The target is the YTH domain of human YTH domain-containing family protein 3.

Target sequence: GRVFIIKSYSEDDIHRSIKYSIWCSTEHGNKRLDAAYRSLNGKGPLYLLFSVNGSGHFCGVAEMKSVVDYNAYAGVWSQDKWKGKFEVKWIFVKDVPNNQLRHIRLENNDNKPVTNSRDTQEVPLEKAKQVLKII

Starting minibinder sequence: MTEKEKKLIIKHLEKHAEYYVKNPSEAEDFFMTQVEDDDELSDEEKERIFEELWKEVVKKYRKKKKQ

In silico complex, binder last:
């Protein structure tokens, strides 16, 4: 499977994602996730590891469950500029402080800690396994 | 980039200023994500705008911490 970091603007958007089983990134982020999802061709999970910007914590894990619908406007987000949507299935919600994860470094991001990831950063699979054991 | 977007970005950075002062690269990453779809600004212009906003946020944070 493939694993990506998701950085949310607010906790409210996390709650809305859980309630409606949807998510939306920037247009560039949606394209990146859509391409990754399509590349798996239904053969493996694509997991999303959520953290709210500025929180110092990760807050949960969801699975991407559909391609991106670029023409959808969900209208439920804290900002009205988010266009598009895709389906997610939340697997669990758990608050995990960054200090439990910052020792895990990403070779595809200049060896920076996983906790220093930008929205839609891919996590190499062996590092993703380490993160998922702690979360 | 609209003034509404700018105000929301500043509000968020100020809300979490204690965290972001200790983690300034995360503040920049947050900003760059918010503006990554803006095709009218170059990367250099986006960086300059962030530096200006960040100075404002840090100045306000330091004023609060003078006590």

Every structure and outcome here is computed, and none comes from a laboratory measurement.

What happens when M32W puts a larger side chain on the binder's second helix? The mutant is about level with the starting design by the score. Met32 makes a backbone hydrogen bond to the target's Arg118, whereas tryptophan rests against that arginine. The binder's Asp29 gains a salt bridge to Arg118 while its Thr33 loses a hydrogen bond there, so gains and losses may cancel. Methionine stays.

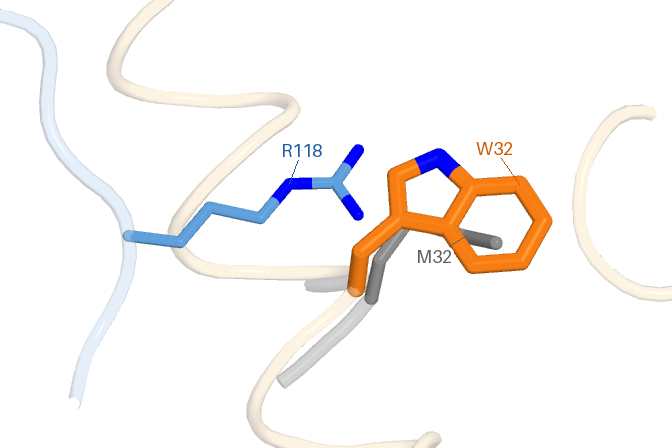
M32W beside the target's Arg118, with the old side chain gray, the new one orange and target residues blue. Here and below, any dashes link polar atoms that lie close in one sampled model; only those that persist from model to model count as bonds in the text.

How does E36T, one turn along the same helix, fare? It is expected to be a slightly weaker binder and is set aside. Glu36 hydrogen-bonds to the target's Thr26, lies against Thr26 and His28, and forms a salt bridge with Arg118. Threonine, shorter and uncharged, keeps only the packing with Thr26, which plausibly explains the small cost.

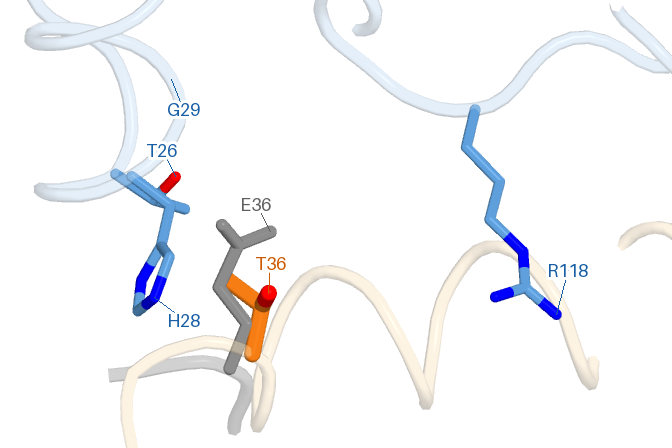
E36T with the target's Thr26, His28, Gly29 and Arg118.

What if the first helix takes E5D and Y19Q together? By the score, the pair is inferior to the starting design. Asp5 forms a salt bridge with the target's Lys81, which Glu5 hardly reaches. Gln19 still lies over the target's Gly54 and Gly56 but lacks the tyrosine's hydrogen bond to Asn98. Losing the ring and that bond may outweigh the new bridge, though the two effects cannot be separated.

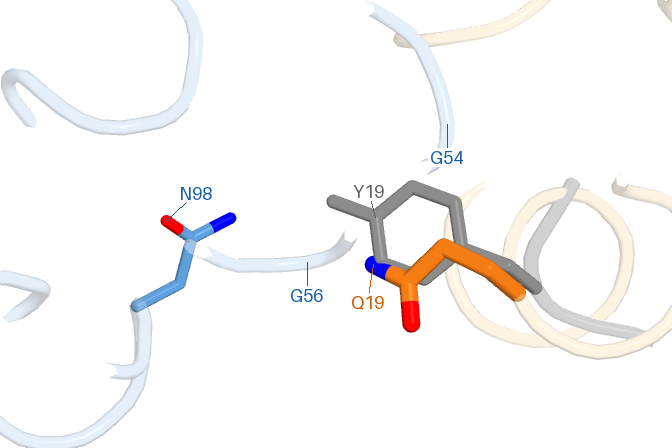
Y19Q with the target's Gly54, Gly56 and Asn98.

What comes of pairing K4R in the first helix with D37H in the loop after the second? The expected result is a far weaker binder than the starting design. Arg4 preserves the lysine's salt bridge to the target's Asp80, so suspicion falls on the loop. Asp37 hydrogen-bonds to the backbone of the target's Glu27 and His28, and to the His28 side chain. Of these bonds, histidine keeps only the one to Glu27. A small carboxylate suits the exposed backbone amides at the start of a helix, and a bulky ring probably cannot stand in for it.

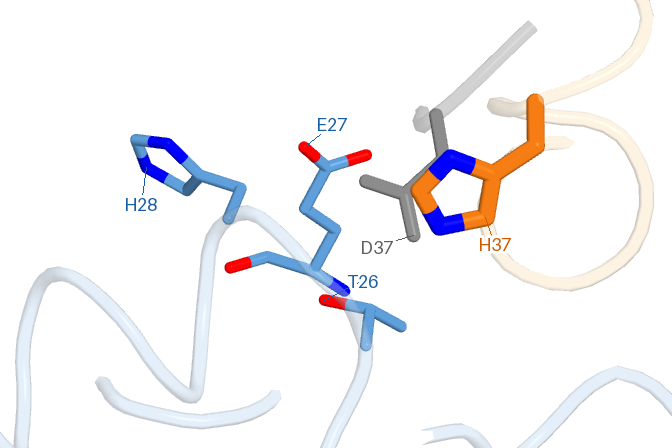
D37H with the target's Thr26, Glu27 and His28.

Where do Y20H, M32Q and D37L take the design? This mutant is far inferior to the start by the score. Leu37 touches the target's Glu27 but makes none of the aspartate's hydrogen bonds. In the first helix, His20 trades the tyrosine's bond to the backbone of the target's Gly54 for one to Asn53, while the binder's Gln32 only grazes the target's Arg118. The lost loop bonds are a likely cause, although all three substitutions could contribute.

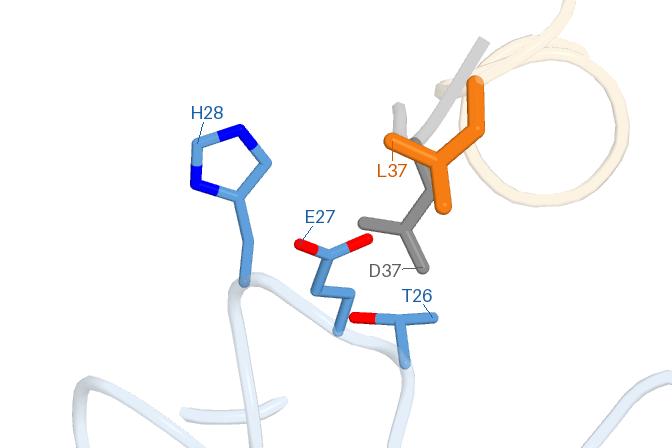
D37L with the target's Thr26, Glu27 and His28.

And if the second helix carries T33R and E36S? A far weaker binder is expected, so the starting design stands. Thr33 and Glu36 both engage the target's Arg118, by a hydrogen bond and a salt bridge respectively. Adding a positive charge while removing a negative one could repel that arginine. The mutant cannot be placed reliably on the target, however, so its contacts are unknown.

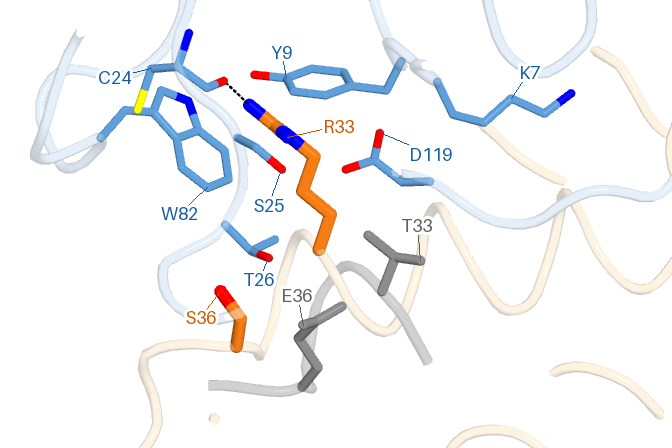
T33R and E36S with the target's Lys7, Tyr9, Cys24, Ser25, Thr26, Trp82 and Asp119.

What do H16F, S25E and Q34M do across the first two helices? Together they are superior by the score, and the mutant becomes the best design so far. Phe16 gives up the histidine's hydrogen bond but still covers the target's Gly54. Glu25 hydrogen-bonds to the target's Asn116, which serine scarcely meets. Met34 keeps the glutamine's contacts with the target's Tyr9 and Lys81 and adds packing against Trp82. A flexible nonpolar chain suits such aromatic neighbors, but no single substitution can claim the gain.

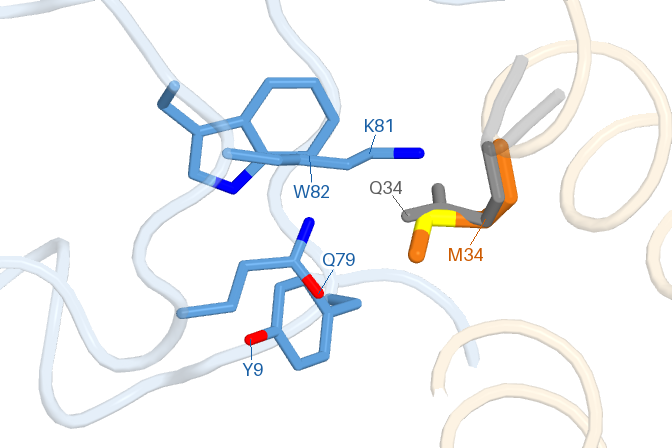
Q34M with the target's Tyr9, Gln79, Lys81 and Trp82.

With those three in place, what is the effect of removing a charge from the second helix through D29N? The mutant is expected to be a stronger binder, and it is carried forward. Asp29 has a salt bridge to the target's Arg118. Asparagine loses it, stays against the arginine and gains a hydrogen bond to the target's Asn116. An amide can donate a hydrogen bond where a carboxylate cannot, and it sheds water more easily, which may be worth more here than the charge pair.

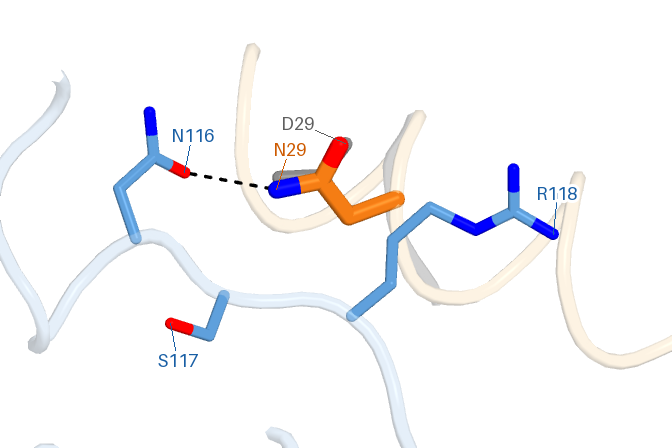
D29N with the target's Asn116, Ser117 and Arg118.

How does the design respond to L8E, D43E and W54F? By the score it hardly changes, and none is kept. Leu8, in the first helix, lies against the target's Tyr9 and Gln79 and makes a backbone hydrogen bond to Tyr9, whereas glutamate only brushes both. Positions 43 and 54, in the binder's third helix, have no lasting contact with the target before or after. The contacts do not explain why losing the leucine costs so little.

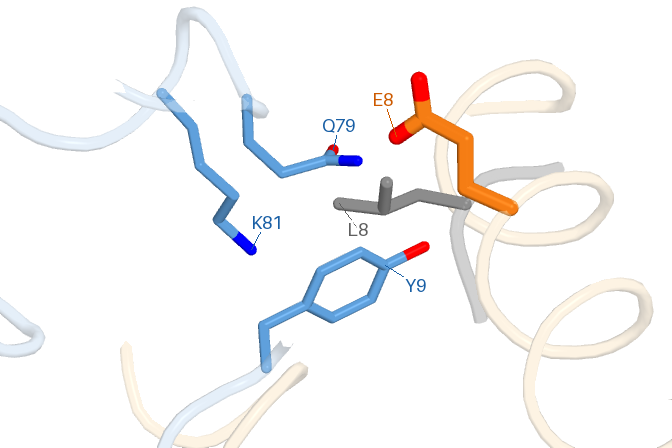
L8E with the target's Tyr9, Gln79 and Lys81.

What about F30S with E36L, both in the second helix? This is expected to be a far weaker binder than the best design so far. Phe30 sits against the target's Tyr9 and Asn53, and the binder's Glu36 now bridges to both Arg32 and Arg118 of the target. Serine offers little packing surface, and leucine cannot pair with a charge. No trustworthy arrangement emerges for the mutant complex, perhaps because two separate footholds go at once.

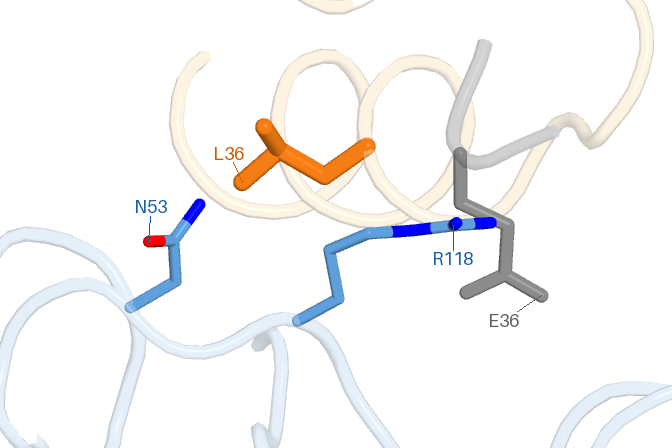
E36L with the target's Asn53 and Arg118, the old binder overlaid on the new pose.

What follows when F16T and F30Q turn two rings into polar side chains? The mutant is far inferior by the score and is dropped. Thr16 still meets the target's Gly54, but Gln30 keeps only the contact with the target's Asn53 and loses Tyr9. The binder's His12 also comes away from both of those residues. Both mutants lacking Phe30 fare badly, which suggests that its ring supports this patch, though neither changes it alone.

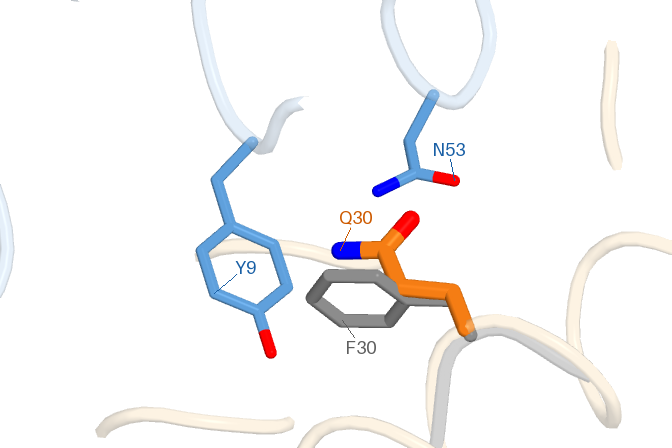
F30Q with the target's Tyr9 and Asn53.

How does F16Q combined with E36D compare? It is expected to bind about as well as the best design so far, which stays in place. Gln16 makes only faint contact with the target's Gly54, so a ring at binder position 16 seems dispensable. Asp36 loses the bridge to the target's Arg118 but retains the one to Arg32, along with the contacts to Thr26 and His28. New contacts between the binder's Thr33 and the target's Asp119 may help compensate.

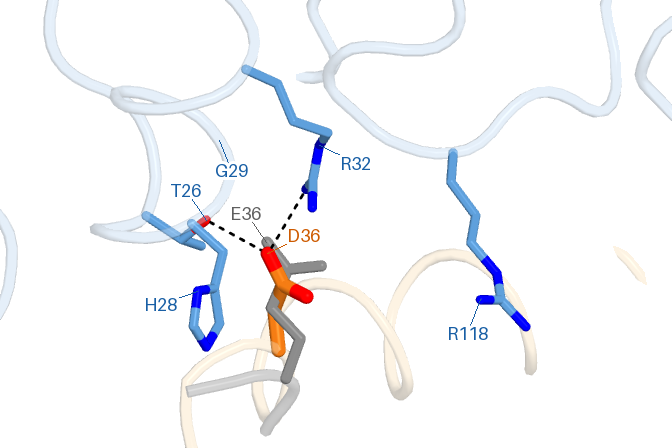
E36D with the target's Thr26, His28, Gly29, Arg32 and Arg118.

What do E5N and K22E, two changes of charge on the first helix, bring? Slightly superior by the score, this mutant becomes the best design so far. Asn5 gives up the salt bridge that Glu5 by now makes with the target's Lys81, and binder position 22 has no persistent target contact as either lysine or glutamate. The contacts leave this small gain unexplained.

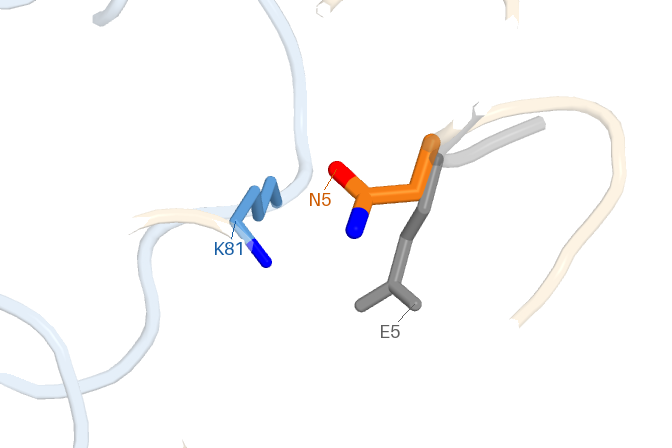
E5N with the target's Lys81.

What happens when K4N and E25G remove two charged side chains? The score is essentially unchanged, and neither is adopted. Asn4 loses the lysine's salt bridge to the target's Asp80. Glu25 by this stage only skims the target's Asn116, as does glycine, while the binder's Glu26 picks up packing there. Both original side chains probably contribute little, as is common for polar contacts that compete with water.

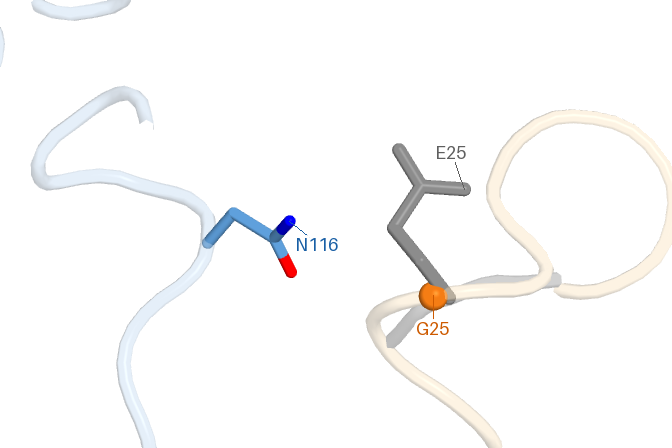
E25G with the target's Asn116.

How does the binder's loop take D37T together with D39Y? The expectation is a far weaker binder than the best design so far. Tyr39 gains packing and a hydrogen bond with the target's His28, which Asp39 hardly contacts. Thr37, however, loses all of the aspartate's hydrogen bonds and only grazes the target's Glu27. Some first-helix contacts with the target's Tyr9 and Gln79 vanish too. The new ring apparently cannot make up for the network around the binder's Asp37.

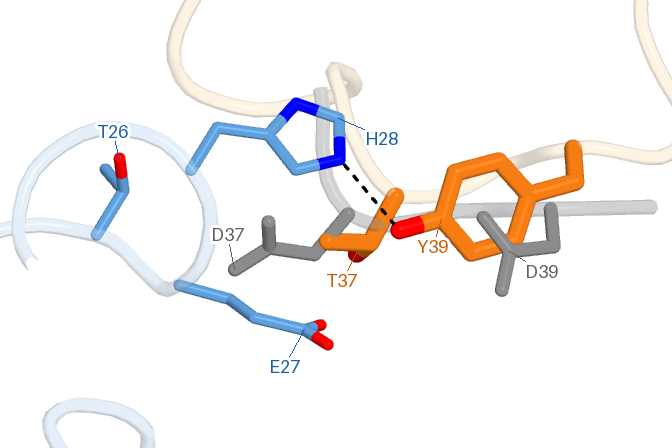
D37T and D39Y with the target's Thr26, Glu27 and His28.

What is the combined effect of N5E, Y19F and E36S? The mutant is slightly inferior by the score and is not kept. Glu5 restores the salt bridge to the target's Lys81. Phe19 still covers the target's Gly54 and Gly56 but has no hydroxyl to bond with Asn98. Ser36 replaces the glutamate's contacts, including both salt bridges, with a backbone hydrogen bond to the target's His28. The mild cost suggests that E36S alone does not account for the large drop seen when it accompanies T33R, although the surrounding sequence differs.

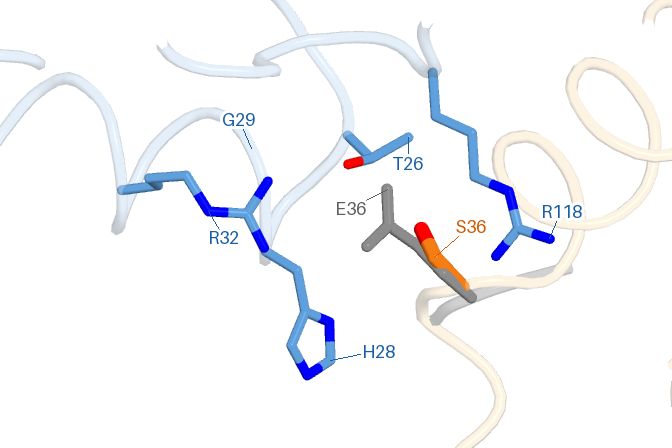
E36S with the target's Thr26, His28, Gly29, Arg32 and Arg118.

The best design overall carries E5N, H16F, K22E, S25E, D29N and Q34M. Its interface is modelled with confidence, and it is expected to be a far stronger binder than the starting design.

Final sequence: MTEKNKKLIIKHLEKFAEYYVENPEEAENFFMTMVEDDDELSDEEKERIFEELWKEVVKKYRKKKKQ

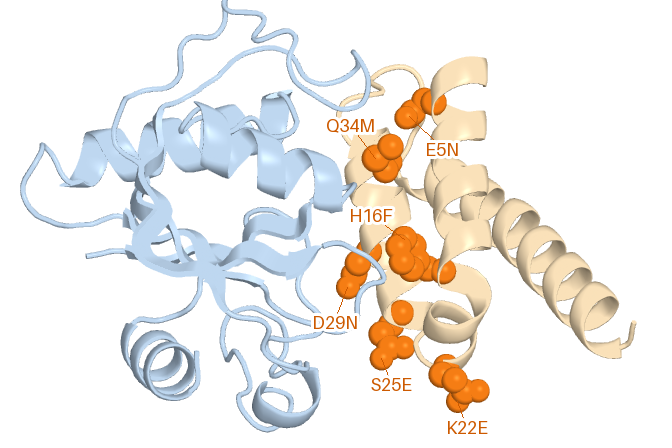
The whole final complex, with the target pale blue, the binder pale orange and the side chains that differ from the start as orange spheres.

So what does this target want from a binder? The predictions most consistently favor aspartate at position 37, bonded to the target's Glu27 and His28 despite the nearby like charge, and phenylalanine at 30, against the target's Tyr9 and Asn53. Every mutant replacing either fares far worse, though always with other substitutions present. The one isolated gain is a neutral amide at 29, reaching the target's Asn116. Methionine at 34, beside the target's Tyr9 and Trp82, belongs to a favored combination. An acid at 36, near the target's Arg32 and Arg118, is mildly preferred, and tyrosines at 19 and 20 appear to suit the surface around the target's Gly54.

Binder positions 4, 8, 16 and 25 look more forgiving. The predictions argue against histidine, leucine or threonine at 37, polar replacements at 30 and probably arginine at 33. They also give no reason to pursue salt bridges for their own sake, since the steps involving D29N and E5N each give one up and still come out ahead.